The target is interleukin-18.

Target sequence: MAAAPTENNYINFVEMTFIDDTLYFKAEDDDNLESDYFGKIELRLSILRNLNDQVLFVDRREQPVFEDMTDCDILGNEPRTTFEIYIYKDSQPRGLAVAISVKCEKYYTLSCENKNISFKEIHPPDNINETKSDIIFFQRAVPGHDDKRQFESSLYEGYFLACKKEKDLYKLTLKKQDDSRDKSIMFTVINKN

Starting minibinder sequence: NDELTIVVQLSEDMSFTFVVEIDDDGNLSMSVKDSDDDDDDTTVTILDITSDDGTVFDVYLTDKDGDEKFIEFVFDKDGNFVSIEMFRLN

Folding the sequences together gives this model.
Amino acid sequence: MAAAPTENNYINFVEMTFIDDTLYFKAEDDDNLESDYFGKIELRLSILRNLNDQVLFVDRREQPVFEDMTDCDILGNEPRTTFEIYIYKDSQPRGLAVAISVKCEKYYTLSCENKNISFKEIHPPDNINETKSDIIFFQRAVPGHDDKRQFESSLYEGYFLACKKEKDLYKLTLKKQDDSRDKSIMFTVINKN
Amino acid sequence: NDELTIVVQLSEDMSFTFVVEIDDDGNLSMSVKDSDDDDDDTTVTILDITSDDGTVFDVYLTDKDGDEKFIEFVFDKDGNFVSIEMFRLN
Repeated sequence: MAAAPTENNYINFVEMTFIDDTLYFKAEDDDNLESDYFGKIELRLSILRNLNDQVLFVDRREQPVFEDMTDCDILGNEPRTTFEIYIYKDSQPRGLAVAISVKCEKYYTLSCENKNISFKEIHPPDNINETKSDIIFFQRAVPGHDDKRQFESSLYEGYFLACKKEKDLYKLTLKKQDDSRDKSIMFTVINKN
Repeated sequence: NDELTIVVQLSEDMSFTFVVEIDDDGNLSMSVKDSDDDDDDTTVTILDITSDDGTVFDVYLTDKDGDEKFIEFVFDKDGNFVSIEMFRLN
């Protein structure tokens, strides 16, 4: 009956101290989140926002779109507002390799196939034996900002996840970077755990 | 002061020390300080991403036990420390 726990790849810092021009960080010890059962360690569950604070969610057509939402709206739209970020080991230092999934009616994973952003009905595989994949993005911090992230396609170099307004709809799209300060490719990732 | 030292303690017996320097042009660079207790299985790769808004250092670290970490250090345009995140890769 018991499900095996899924380990969280994120490591918390439990102490930060600044003494004599030295910053000290103590990482949370991996001493086991002890459980006689395999304790439930979910993947990083996140709310994603664009720089206008609109919330990413899966609409009724199963498309990734942004909308203004209060906290009550976010809760009322669960699970369509809760994204699972899976971290992959990469053979090359190109950023943090991630897949972005959502479990609503079915399990969906974000894909940039053919330079189009859509959801594939798949669970992220345990292993990907290629250096480029339509479901793998490189998550990176944005210089000067503690809460901003960018996501570069592993398949299409120089292309990033972006928020694009089309008529009255704000969509998650794939955009070729033409300016390092482009705010349409910047997001806030808010950890729910 | 042209230098910031950052110590990341992974366990009671294991830590890594990084040094961030600012040059005369205001550019930041990061290096790892030598460790007495290294063996030949420890590796550190540091990449930087610089813009008008600051600098990010992406650190890929494999310790002597084979545990792999990814660490992002974020700095603003004035060279002030902003944030750190760390992820386990295995």

All structures here are computed, and every effect on binding is a prediction drawn from them rather than a measurement.

Carrying I84V, the binder is predicted to bind like the running best, which remains the starting design. Valine at this position on strand 7 rests against the target's F13 and F25 just as isoleucine does, so this aromatic patch seems to tolerate one carbon fewer. Elsewhere, binder K69 gains a salt bridge to target D30.

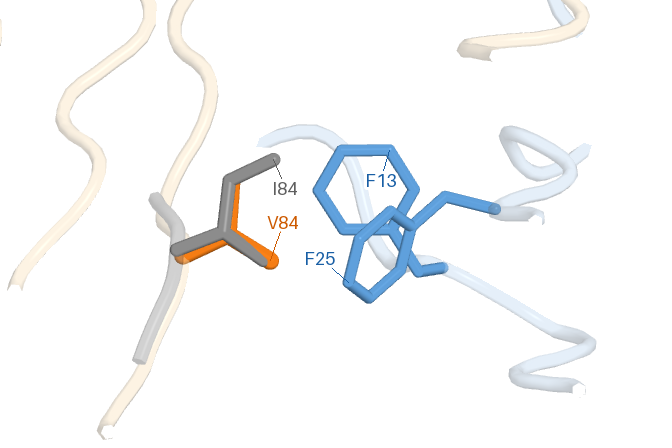
I84V beside target F13 and F25, with the old side chain gray, the new one orange and target residues blue. These views use one predicted model apiece and draw its polar contacts as dashes; the description keeps to bonds found in a majority of the models.

The Y60F/E85Q mutant, set against the running best, is a stronger binder in prediction, and both changes are carried forward. On strand 5, F60 still lies against target P93 and G95 but lacks tyrosine's hydrogen bonds to the R94 and G95 backbone. On strand 7, Q85 stays against target Y10, exchanging salt bridges with R44 and R149 for a hydrogen bond to R149. Losing polar contacts does not readily explain a gain, and neither change can be credited alone.

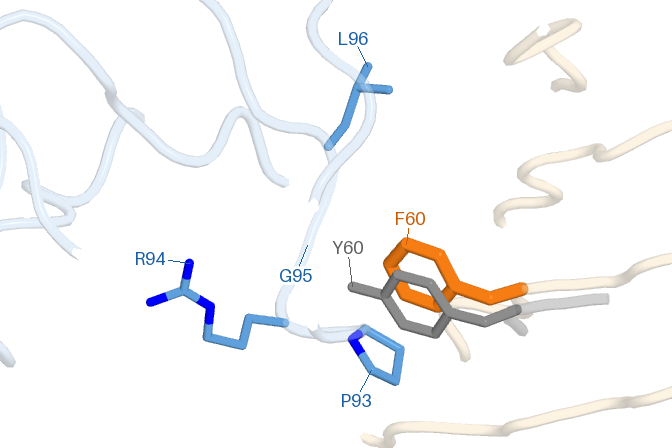
Y60F with target P93, R94, G95 and L96.

Predicted binding by the D52K/T55S mutant trails far behind that of the running best. Beforehand, binder loop residue D52 only grazes target S180 and R181, and T55 on strand 5 only grazes target P143. The mutant cannot be placed reliably on the target. Bringing a positive charge near R181 may be unfavorable, but that is an inference.

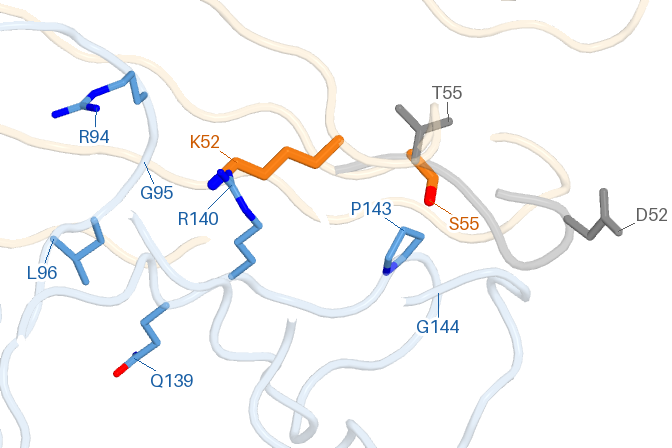
D52K/T55S laid onto the earlier design's pose, with target residues including R140, P143 and G144.

As a variant of the running best, I6M/F81S is expected to be a weaker binder. Both original side chains, on strand 1 and in a loop respectively, touch target L23 and F25. Methionine keeps those contacts, whereas serine makes no lasting ones, and the backbone hydrogen bond from binder F75 to target G144 also goes. Removing a ring from a hydrophobic patch is the likelier cause, though the changes are not separated.

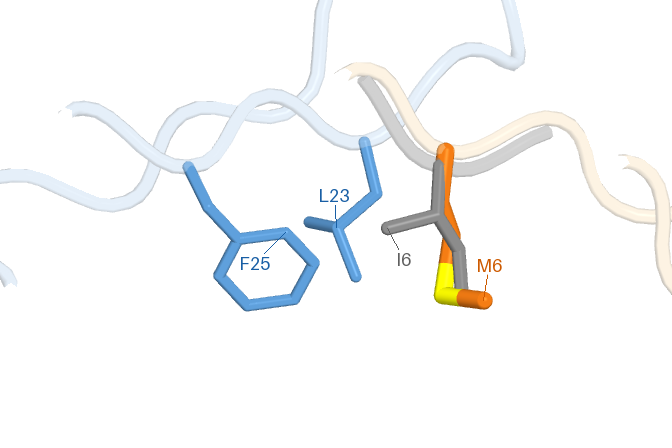
I6M beside target L23 and F25.

Carrying Q9V/L10V, the binder is modelled to bind like the running best, and the pair is not kept. Position 9 on strand 1 pairs with target F25 and A27 through its backbone, which valine can do as well, while adding contact with target K26. Position 10 merely brushes the target before and after. The preserved strand pairing probably explains the tolerance.

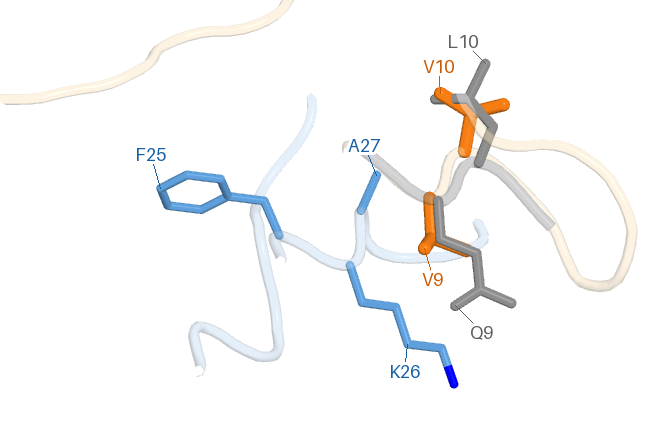
Q9V/L10V alongside target F25, K26 and A27.

The F70V/F81L mutant, set against the running best, is predicted to be a far weaker binder. F70 on strand 6 originally covers target G95 and L96, and binder F81 covers target L23 and F25. With smaller aliphatic side chains at both sites, no dependable binding arrangement emerges. Shrinking two hydrophobic contacts together may be too much, but their shares are unknown.

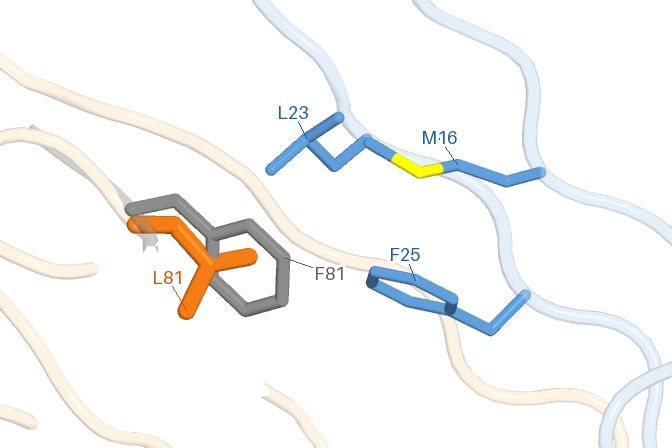
F81L laid onto the earlier design's pose, near target M16, L23 and F25.

Computed binding by the F87Y mutant resembles that of the running best, so phenylalanine stays. On strand 7, it touches target N9, Y10, R44, I87 and L96. Tyrosine lets go of N9 and R44 but keeps the more hydrophobic partners, and its hydroxyl finds no hydrogen bond to the target.

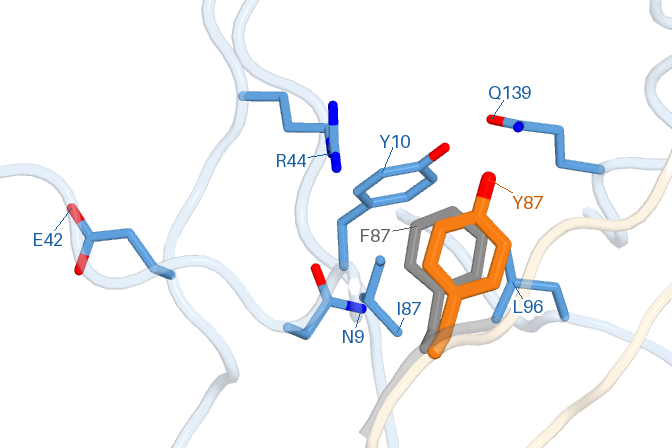
F87Y among target residues including N9, Y10, R44, I87 and L96.

As a variant of the running best, I49Q is a stronger binder in prediction, and it is carried forward. Isoleucine on strand 4 hardly reaches target R140 and P143. Glutamine settles against P143 and hydrogen-bonds to the backbone of target A141. Its longer reach and amide tip appear to suit a loop with an accessible backbone.

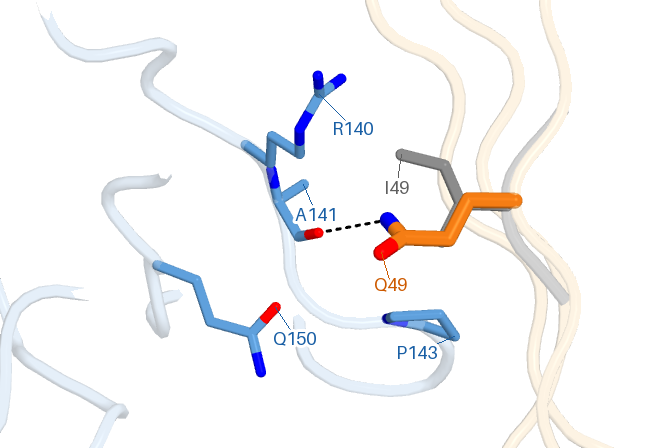
I49Q with target R140, A141, P143 and Q150.

Carrying T55S, the binder is predicted to bind worse than the running best. Either residue only skims target P143, and the losses fall on neighbors: binder Q49 gives up its bond to target A141, and both Q49 and S51 come away from P143. Threonine's branched side chain favors strands and may help hold this part of the binder's sheet in position.

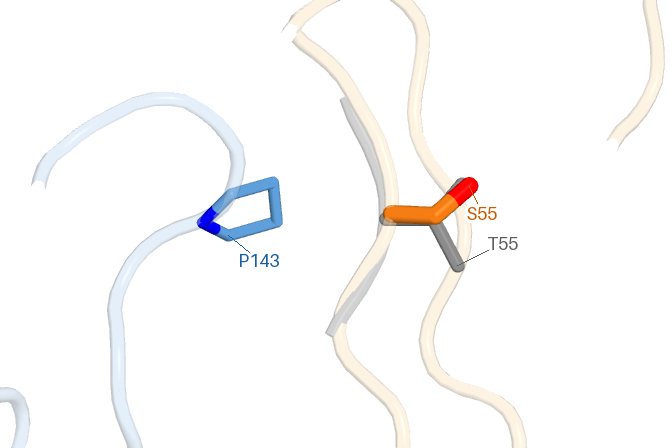
T55S near target P143.

The Q85L mutant, set against the running best, is expected to be a weaker binder. Leucine still touches target Y10 but cannot hydrogen-bond to target R149. Binder F70 and S83 also lose contact with target G95 and D146, respectively. A purely hydrophobic side chain probably leaves the arginine short of a polar partner.

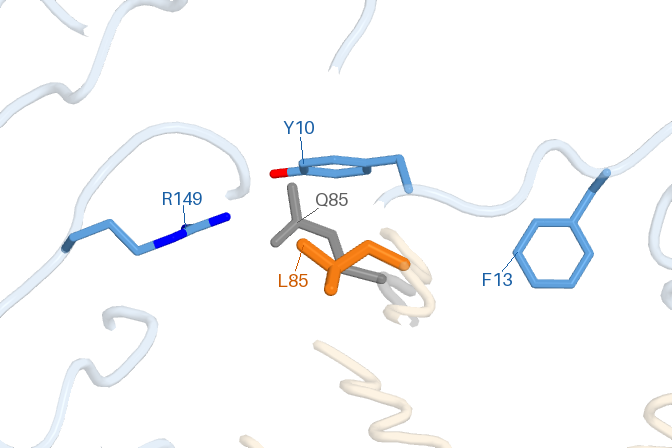
Q85L with target Y10, F13 and R149.

Modelled binding by the Q9D/Q85D mutant resembles that of the running best, which stays unchanged. Binder D9 preserves the backbone pairing with target F25 and A27 and adds contact with K26. Binder D85 touches and hydrogen-bonds to target Y10 and forms a salt bridge with R149. This fits a preference for polarity at position 85, although the pair gains nothing overall from its extra contacts.

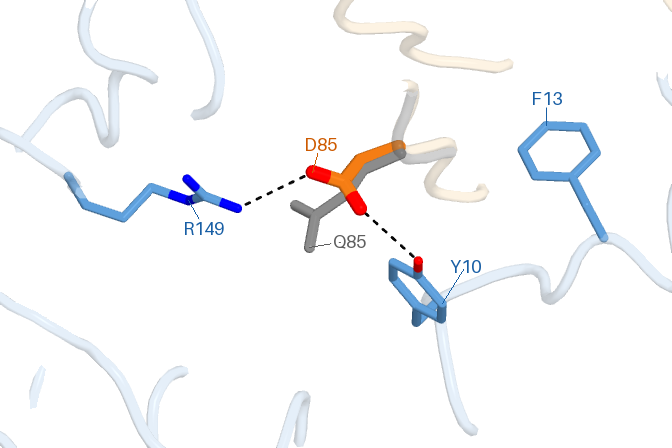
Q85D with target Y10, F13 and R149.

As a variant of the running best, D67N/E68Q is predicted to be a far stronger binder, and both changes on strand 6 are carried forward. Where D67 has no stable contact, N67 meets target L33 and hydrogen-bonds to its backbone. Q68 remains against target K89, trading their salt bridge for a bond to the backbone of target D90. Binder G66 and Q9 gain hydrogen bonds to target K89 and Y24, respectively, while some packing on target L23 and P93 is lost. Neutral amides may sit more comfortably beside these loops, which carry acidic residues, but neither change is tested alone.

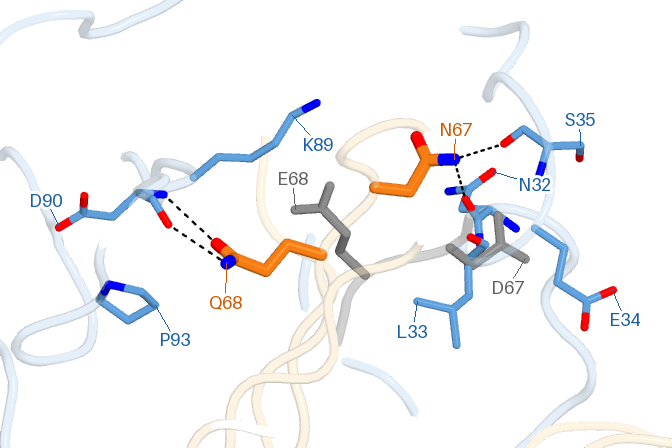
D67N/E68Q with target residues including L33, E34, K89 and D90.

Carrying S11Q/F60K, the binder is expected to bind far worse than the running best. S11 on strand 1 scarcely contacts target D29, while binder F60 lies on target P93 and G95. The mutant has no trustworthy placement, so its contacts cannot be read. Replacing a ring against proline with a charged chain is a plausible cause, though S11Q may contribute.

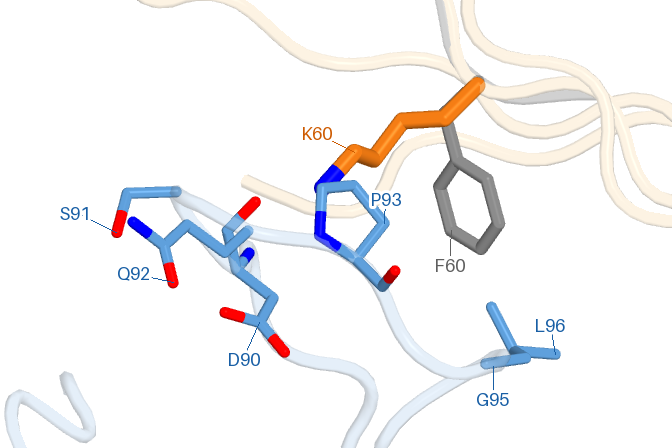
F60K laid onto the earlier design's pose, with target residues including P93, G95 and L96.

The F60L/D63K mutant, set against the running best, is a far weaker binder in prediction. Both changes lie on strand 5. Leucine keeps target P93 but touches S91 and Q92 instead of G95, and lysine loses the aspartate's contact with target L33. Binder Q9 also releases target Y24, despite new packing around target P93. A flat ring at position 60 may seat this loop better, but the charge reversal at 63 could matter as much.

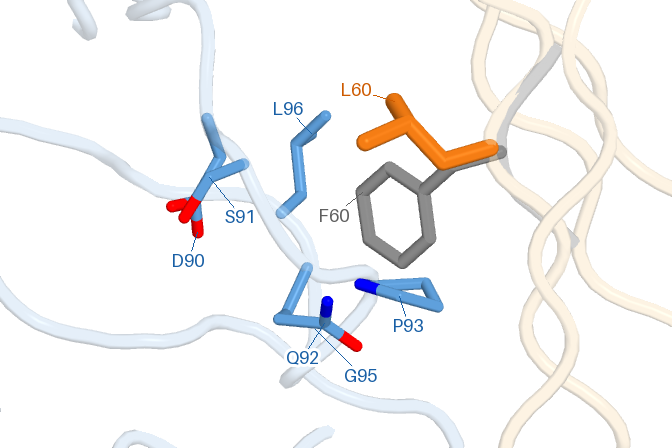
F60L with target residues including S91, Q92, P93 and G95.

Predicted binding by the F70Y/F87I mutant resembles that of the running best, and the pair is not kept. Binder Y70 holds target L96 as phenylalanine does. Isoleucine at binder position 87 retains target N9 and Y10 but loses the target's R44, I87 and L96. Meanwhile, binder E72 gives up its bond to target A141 and forms a salt bridge with target R149, perhaps compensating as binder Q85 loses its own bond there.

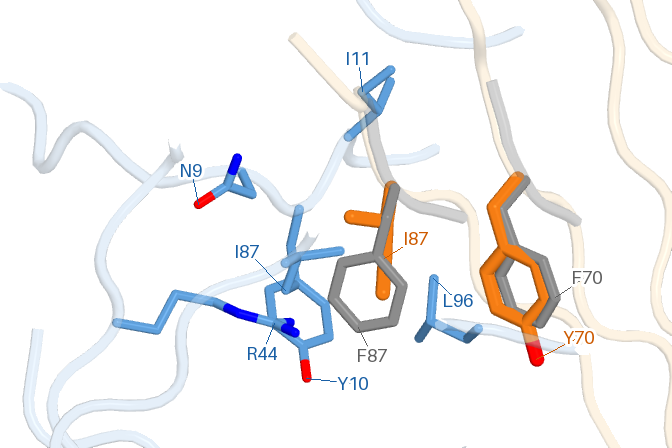
F70Y/F87I with target residues including N9, Y10, R44, I87 and L96.

As a variant of the running best, V7Y/I84F is modelled to be a weaker binder. On strand 1, Y7 keeps the backbone pairing with target L23 and F25 and the contact with Y24, while binder F84 still meets target F13 and F25. Some new packing appears, but binder Q9 loses target Y24 and binder Q85 comes off target Y10. The larger rings may displace their neighbors, though either change could be responsible.

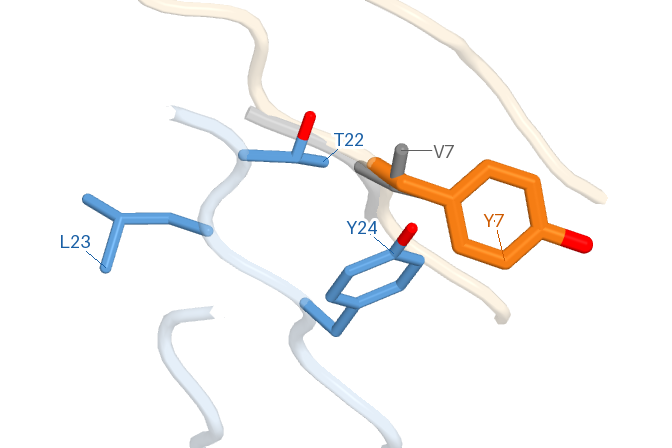
V7Y alongside target T22, L23 and Y24.

The overall best design carries I49Q/Y60F/D67N/E68Q/E85Q and is predicted to bind far better than the starting design.

Final sequence: NDELTIVVQLSEDMSFTFVVEIDDDGNLSMSVKDSDDDDDDTTVTILDQTSDDGTVFDVFLTDKDGNQKFIEFVFDKDGNFVSIQMFRLN

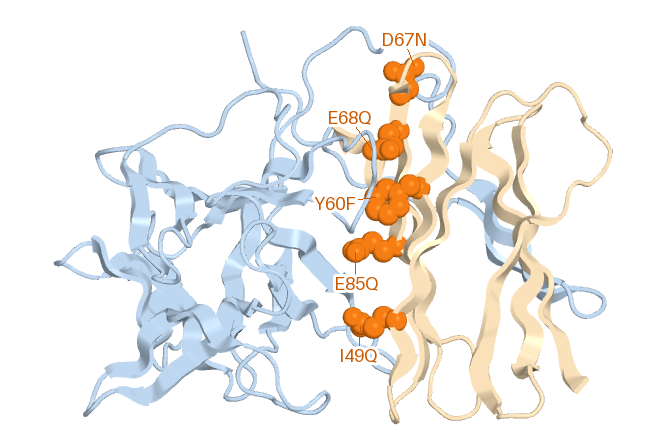
The whole final complex, with the target pale blue, the binder pale orange and side chains that differ from the start as orange spheres.

The predictions favor a binder that pairs backbones with interleukin-18 in two places: binder positions 5, 7 and 9 along target D21 to A27, and binder positions 86 and 88 along target N9 to I11. Beside these, the target's F13, L23 and F25 suit phenylalanine at binder position 81 and isoleucine or valine at 84. The target loop from P93 to L96 appears to prefer aromatic rings at binder positions 60 and 70, while side chains at binder positions 9 and 87 are more forgiving.

Polar positions fare well with neutral amides: glutamine at binder position 49 for the backbone of target A141, supported by threonine at 55, and the binder's N67 and Q68 together for the backbones of target L33 and D90. Binder position 85 favors a polar partner for target R149. The predictions argue against serine at binder position 55 and leucine at 85. On the less direct evidence of paired changes, they also discourage removing the binder's rings at 60, 70 or 81, putting lysine at 52 or 63, and enlarging 7 and 84 together.